# Mutating an antibody Fv against a bacterial DUF5659 protein

The target is a bacterial DUF5659 domain-containing protein, possibly a single domain of it. Its binding site spans a helical surface, neighbouring strands and charged loops.

Target sequence: MKTKDFGISCLLASHRCEMTGHELDQRGQVWIEFRDTDLTRKLEREFFSGTATVNLADYLSAYKNIKTLIFNLRRQAYGDQEYELHRRPANI

Starting antibody Fv: VH: QVQLVQSGAEVKKPGSSVKVSCKASGGNVISDALIWVRQAPGQGLEWMGRIIPLFGQPNYAQKFQGRVTITADKSTTTAYMELSSLRSEDTAVYYCARGLPYTFSYPIADWGQGTLVTVSS VL: DIQMTQSPSTLSASVGDRVTITCRASQSVNTRLAWYQQKPGKAPKLLIYKASTLQSGVPSRFSGSGSGTEFTLTISSLQPDDFATYYCQQSDDGRYTFGQGTKLEIK

The two are predicted to dock like this:
Amino acid sequence: MKTKDFGISCLLASHRCEMTGHELDQRGQVWIEFRDTDLTRKLEREFFSGTATVNLADYLSAYKNIKTLIFNLRRQAYGDQEYELHRRPANI
Amino acid sequence: QVQLVQSGAEVKKPGSSVKVSCKASGGNVISDALIWVRQAPGQGLEWMGRIIPLFGQPNYAQKFQGRVTITADKSTTTAYMELSSLRSEDTAVYYCARGLPYTFSYPIADWGQGTLVTVSS
Amino acid sequence: DIQMTQSPSTLSASVGDRVTITCRASQSVNTRLAWYQQKPGKAPKLLIYKASTLQSGVPSRFSGSGSGTEFTLTISSLQPDDFATYYCQQSDDGRYTFGQGTKLEIK
């Protein structure tokens, strides 16, 4: 399962779903891929239906970690590899 | 420029354990994949497992499940691989490596110098 | 785990030859495939990732193609520095599997 939604990414990470990859696209948006399991599908359905639940401490940790990931990906792309995109995208 | 520096060579007896360290220097790698690969003498590359230090939870190749433990210390940018119940066929060079996430594939861009582990009686 | 099979296991060729190495996956890995070069006593070096993307600093005589279950590495004009062992590696589902390797030898 692949998503650019910050909320879904934090929900999946807070439930310790396995991250299988991530990528910064040419528009500067961060996509995160999670292993496709019954749990990841259930959490995605619950997110869109407004019924998802999470431990608050786990969510805050996931929030911090996902923000750190996004920051590091952008810094690496714009600072180290001279990527042509010079504007930070608004998707956070 | 990121450099991966591994702990030194070890000689172990069958039935014991080995713990190999891998320290990243010259950059922040906590959001990259840190990958463990071994190579027995005259043999091919064999993936053991990986960890993304920022998110914790490692994954392991099926062959090593139950014998390998991979951990990381985010504050020191150091990863560890511990292999238990060693046998003579575990004699190999053990590499740590850094995978970059630009392609959803984490292609392995940087390799440590390797750590020779010899298992003999 | 996904299995990767390379062919041939050993390839003899001369400087200037065009060389092709193939890699087959037991199930689709989309384009999540990389190629590595390894010389004796050294760590592997990344050549190609995402099936066809050339790594920075790798000579343009190297190219990769394929998707799904079948992939090729091509060296368009073999140079003396290219005699080495080559590995394919899939990374689908955040797991890694290497092919058994192809040793490229001077004829």

Numbering is sequential along each chain. Antibody residues are labelled heavy or light, and all others belong to the target. Every structure and binding outcome here is a computed estimate that awaits testing by experiment. Each variant is built on, and compared with, the incumbent, meaning the best design so far.

## Heavy F104M + Y106H

In CDR-H3, heavy Phe104 lies against Lys2, Gly21, His22, Glu23, Trp31 and Glu33, while heavy Tyr106 covers Thr20 through His22 and hydrogen-bonds to His22. F104M + Y106H is predicted to be indistinguishable from the starting design, which stays the incumbent.

Methionine keeps all of phenylalanine's partners except Trp31, whereas histidine makes no lasting contact. The tie could conceal opposing effects.

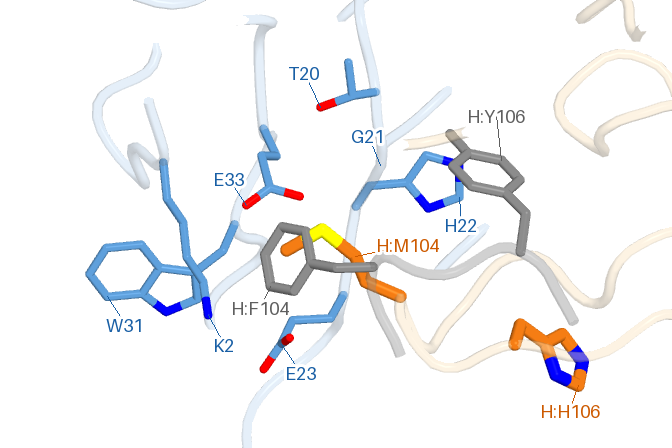
Heavy F104M + Y106H near target Lys2, Thr20 through Glu23, Trp31 and Glu33, with old side chains gray, new ones orange and target residues blue. Each close-up shows one of several predicted models, with close polar atoms joined by dashes; the text counts only contacts that most of the models share.

## Heavy Y106F

This mutation removes the hydroxyl from heavy Tyr106, the ring over Thr20, Gly21 and His22. When Y106F is introduced, predicted binding improves, and the variant becomes the incumbent.

Phenylalanine covers the same residues without the hydrogen bond, and heavy Tyr102 gains bonds to His22 and the Leu73 backbone, although heavy Arg50 and heavy Asn59 lose hydrogen bonds. Ring packing seems to matter more on this strand than the hydroxyl.

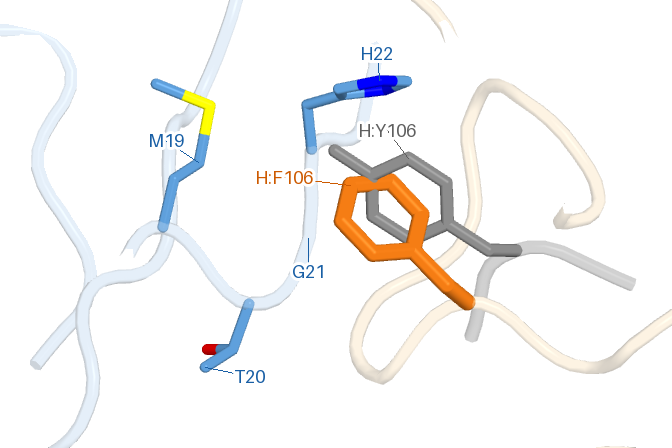
Heavy Y106F beside target Met19 through His22.

## Heavy F55Y

Heavy Phe55, in CDR-H2, sits among Met19, Asn65, Ile66 and Leu69. After F55Y, the antibody is expected to bind as before, so phenylalanine stays.

Tyrosine trades Asn65 and Leu69 for Ala13, Phe34 and a hydrogen bond to the Cys17 backbone. Losses elsewhere, including the salt bridge from heavy Arg50 to Glu18, may cancel any benefit.

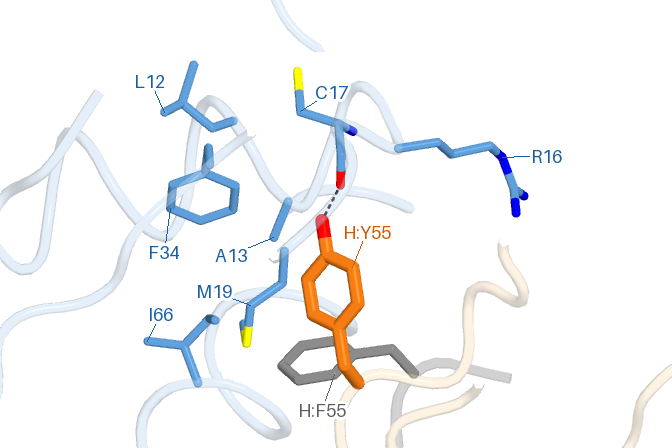
Heavy F55Y among target Ala13, Cys17, Met19, Phe34 and Ile66.

## Heavy F106H

Heavy Phe106 rests on Thr20, Gly21 and His22. For F106H, the computed result is a large loss in binding, and the incumbent stands.

Histidine lets go of Thr20, and the backbone of heavy Tyr102 loses its bond to His22. A smaller, more polar ring probably covers this strand poorly. Histidine's earlier tie came against a tyrosine-bearing incumbent, and alongside another mutation.

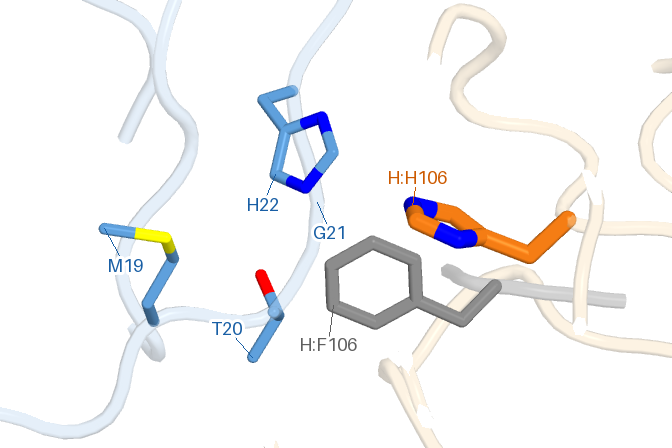
Heavy F106H beside target Met19 through His22.

## Heavy Q57W

Heavy Gln57, in CDR-H2, leans on Arg16. Q57W merits a look because it improves predicted binding, and it is carried forward.

Tryptophan keeps Arg16 and also reaches Ala13. Its broad ring plausibly buries more surface against the alanine's methyl group and the arginine's long side chain.

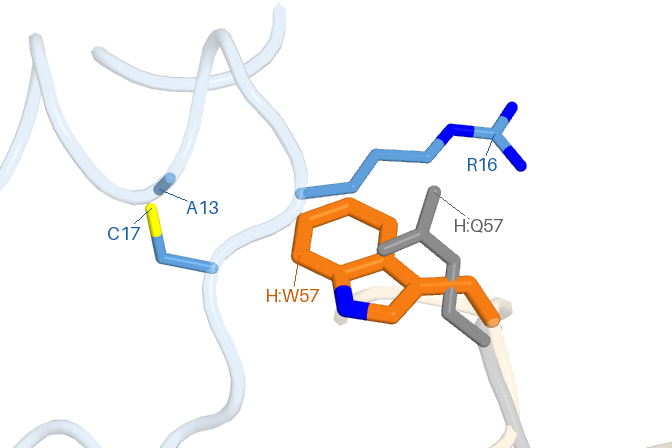
Heavy Q57W near target Ala13, Arg16 and Cys17.

## Heavy W57D + F104Y

Heavy Trp57 touches Ala13 and Arg16, and heavy Phe104 spans the strands. W57D + F104Y is flagged by the prediction as far looser than the incumbent, and is dropped.

Aspartate forms a salt bridge with Arg16 but gives up Ala13. Tyrosine gains a backbone hydrogen bond with His22 but leaves Lys2 and Trp31. The polar gains apparently fail to repay the lost packing, though neither mutation can be blamed alone.

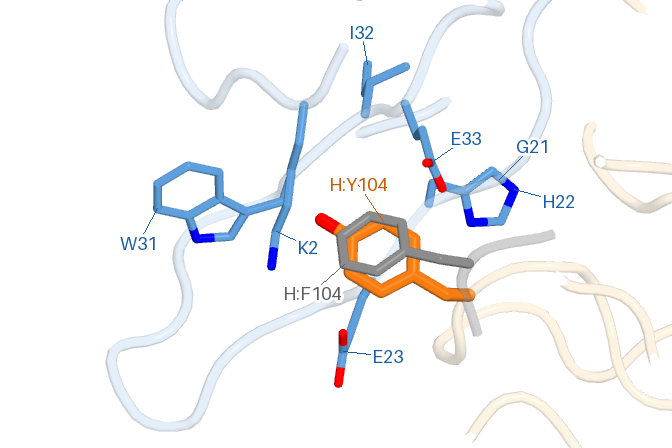
Heavy F104Y near target Lys2, His22, Trp31 and Glu33.

## Heavy R50D

Heavy Arg50, in CDR-H2, forms a salt bridge with Glu18. When R50D enters the incumbent, predicted binding declines sharply, so arginine is kept.

The variant has no reliably modelled position on the target. Repulsion between aspartate and Glu18 is a reasonable guess at the cause.

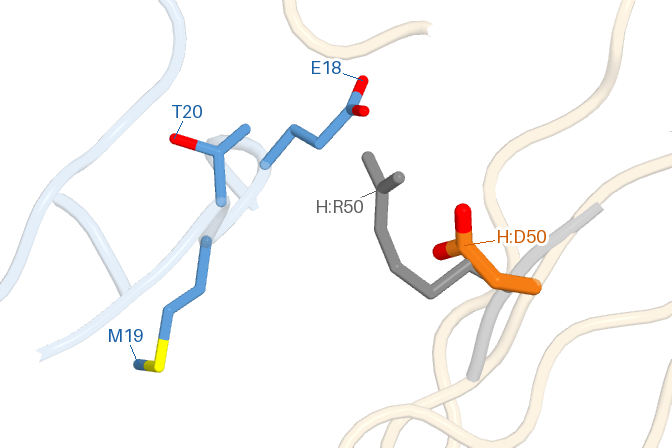
Heavy R50D laid onto the incumbent's pose, near target Glu18, Met19 and Thr20.

## Heavy L100R

Heavy Leu100, in CDR-H3, has no persistent contact with the target. After L100R, the antibody is expected to bind far more loosely, and leucine stays.

Arginine finds no partner either, so direct contacts do not explain the loss. Heavy Tyr102 loses its hydrogen bonds to His22, Leu73 and Ala77, hinting that leucine supports the loop's shape.

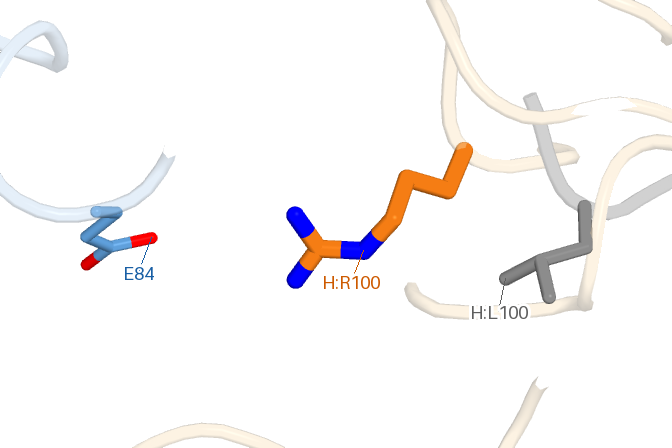
Heavy L100R with target Glu84.

## Light R95V

Light Arg95, in CDR-L3, forms a salt bridge with Glu18 but also lies against the like-charged Arg35. Computed binding for R95V comes out level with the incumbent, which is retained.

Valine only grazes Arg35. Removing an attraction and a repulsion together may leave the balance unchanged.

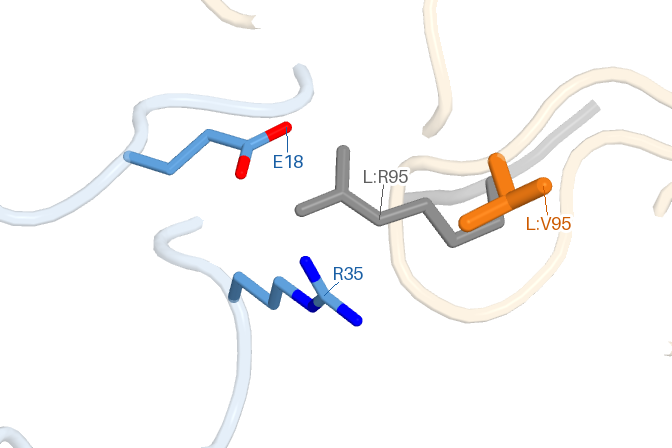
Light R95V near target Glu18 and Arg35.

## Light R95L

Light Arg95, still beside Glu18 and Arg35, now becomes leucine. R95L is instructive because it does not move predicted binding, and it is not adopted.

Leucine rests against Arg35, while light Asp93 loses its salt bridge to that residue. With valine, this suggests that the position tolerates losing its charge.

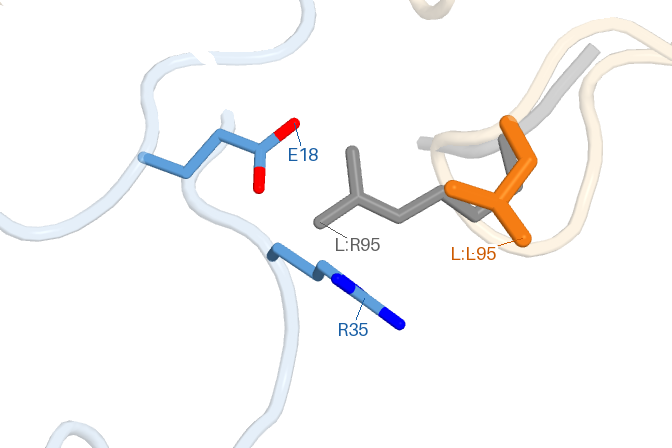
Light R95L near target Glu18 and Arg35.

## Heavy L54Y

Heavy Leu54, in CDR-H2, fits against Asn65, Thr68 and Leu69 on a helix. L54Y is predicted to bind far more loosely than the incumbent, and is discarded.

No dependable bound arrangement emerges, so the new contacts are unknown. A long, rigid ring may not fit where branched leucine does.

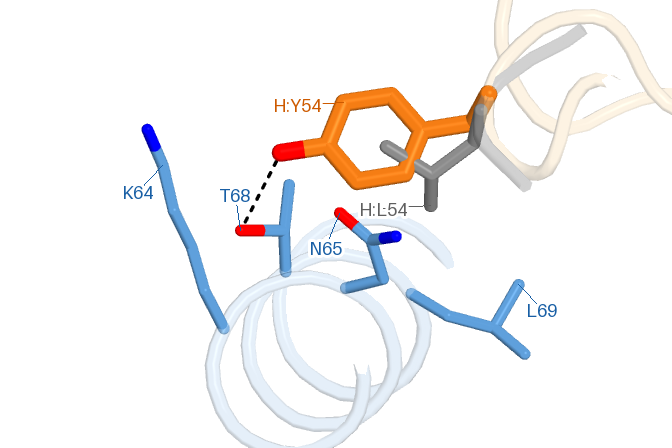
Heavy L54Y laid onto the incumbent's pose, near target Lys64, Asn65, Thr68 and Leu69.

## Heavy T103I

Heavy Thr103, in CDR-H3, hydrogen-bonds backbone to backbone with His22. When T103I is introduced, predicted binding falls steeply, and threonine remains.

The complex is too uncertain to show why. Isoleucine has the same backbone, so its bulkier, nonpolar side chain may disturb how the loop meets the strand.

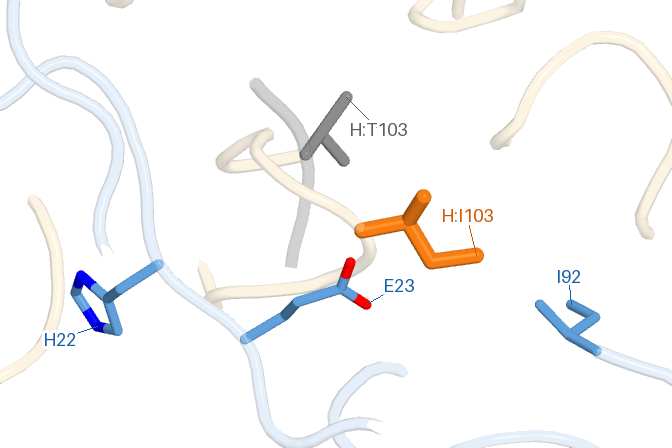
Heavy T103I laid onto the incumbent's pose, near target His22, Glu23 and Ile92.

## Light G94S

Light Gly94, in CDR-L3, just brushes Glu18 and Thr20. After G94S, the antibody is expected to bind more loosely, so glycine stays.

Serine adds hydrogen bonds to Glu18 and Arg35, which leaves the loss unexplained. Perhaps the loop needs glycine's flexibility, or the new bonds merely replace bonds to water.

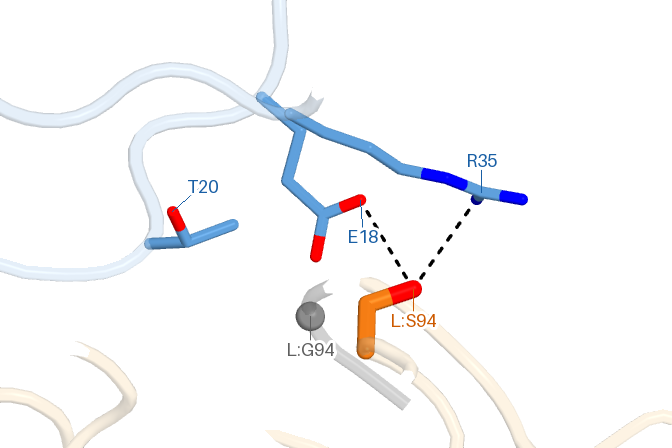
Light G94S near target Glu18, Thr20 and Arg35.

## Heavy S31F + L54D

Heavy Ser31, in CDR-H1, hydrogen-bonds to Asn72, and heavy Leu54 contacts Asn65, Thr68 and Leu69. For S31F + L54D, the computed result is a large loss in binding, and neither mutation is kept.

Phenylalanine meets Gln76, while aspartate touches Leu69 and takes over the bond to Asn72. The salt bridge from heavy Arg50 to Glu18 disappears. Placing a charge on a partly nonpolar helix face may be costly, but the mutations' effects cannot be separated.

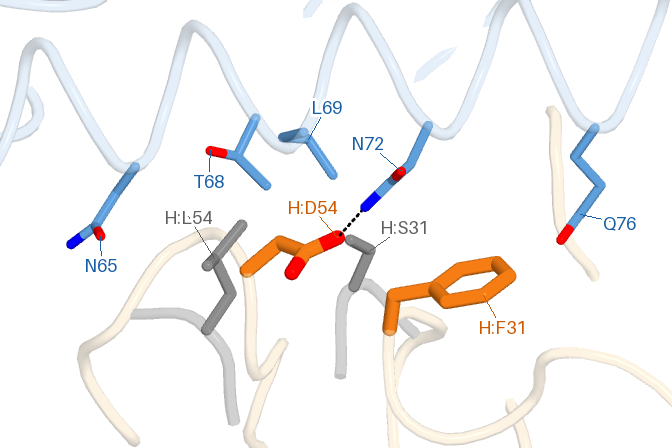
Heavy S31F + L54D along target Asn65, Thr68, Leu69, Asn72 and Gln76.

## Heavy S31N + F104M

Heavy Ser31 bonds to Asn72 on the helix, and heavy Phe104 lies across the strands. S31N + F104M deserves attention because it improves predicted binding, making this variant the incumbent.

Asparagine keeps the hydrogen bond and adds packing against Leu69 and Asn72, while flexible methionine retains all of phenylalanine's partners. Heavy Trp57 gains a bond to the Arg16 backbone, though light Asp93 loses its salt bridge. A closer overall fit may explain the gain, which cannot be credited to either mutation alone.

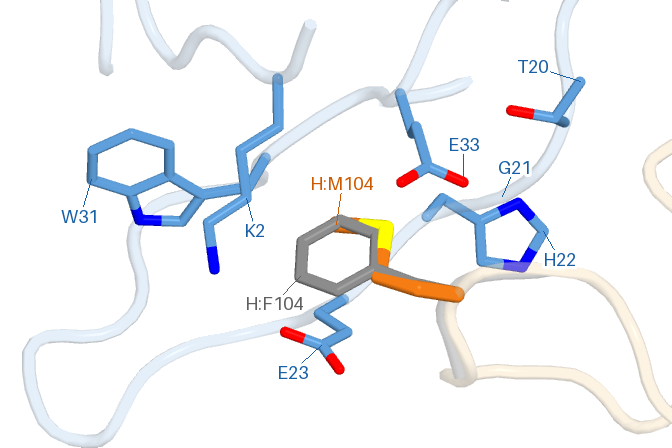
Heavy F104M near target Lys2, Thr20 through Glu23, Trp31 and Glu33.

## Heavy L54F

Heavy Leu54 still sits against Asn65, Thr68 and Leu69. The prediction flags L54F as far looser than the incumbent, so leucine is retained.

Phenylalanine loses Leu69, and heavy Asn31 parts from Asn72. Together with the tyrosine result, this suggests that the helix needs leucine's shape as well as its hydrophobicity.

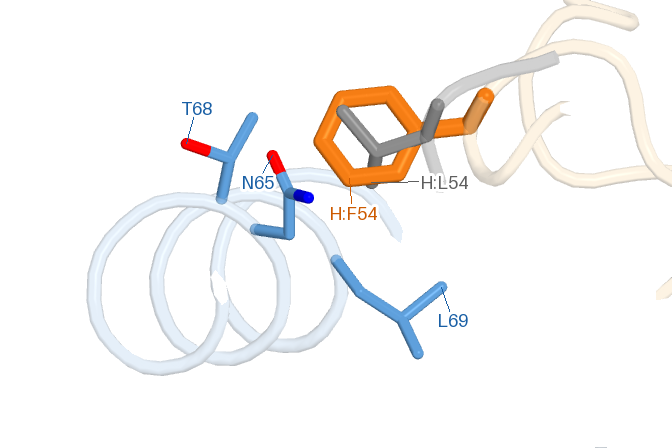
Heavy L54F beside target Asn65, Thr68 and Leu69.

## What this target wants from a binder

The best design carries heavy S31N + Q57W + F104M + Y106F. It is predicted to bind far better than the starting antibody, with a confidently modelled interface.

Final sequence: VH: QVQLVQSGAEVKKPGSSVKVSCKASGGNVINDALIWVRQAPGQGLEWMGRIIPLFGWPNYAQKFQGRVTITADKSTTTAYMELSSLRSEDTAVYYCARGLPYTMSFPIADWGQGTLVTVSS VL: DIQMTQSPSTLSASVGDRVTITCRASQSVNTRLAWYQQKPGKAPKLLIYKASTLQSGVPSRFSGSGSGTEFTLTISSLQPDDFATYYCQQSDDGRYTFGQGTKLEIK

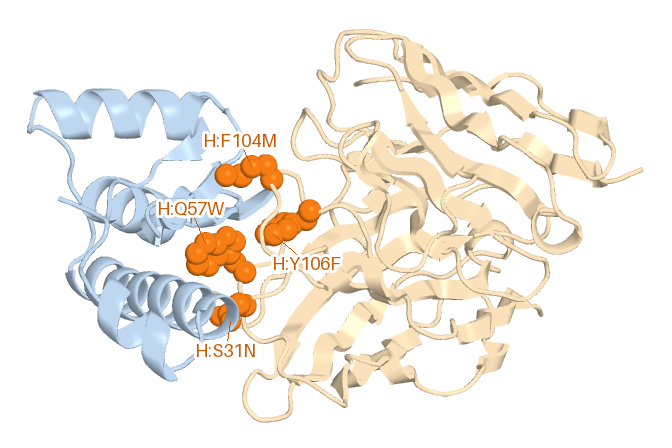
The final complex, with the target pale blue, the antibody pale orange and side chains that differ from the start as orange spheres.

On the strands, the predictions favor nonpolar cover from heavy Phe106 and from methionine or phenylalanine at heavy 104, with heavy Thr103 pairing with the His22 backbone and heavy Tyr102 reaching across to the helix. Along that helix they favor heavy Leu54, an aromatic ring at heavy 55 and a small hydrogen-bonding residue at heavy 31, with asparagine faring best in the company of heavy Met104. Near the charged loops, they favor heavy Trp57 over Ala13 and Arg16, and positive heavy Arg50 facing Glu18. Light 95 is more forgiving.

The predictions argue against aromatic rings at heavy 54, a negative charge at heavy 50 and histidine in place of heavy Phe106. They also favor leaving heavy Leu100, heavy Thr103 and light Gly94 alone, even though these offer little or no side-chain contact with the target.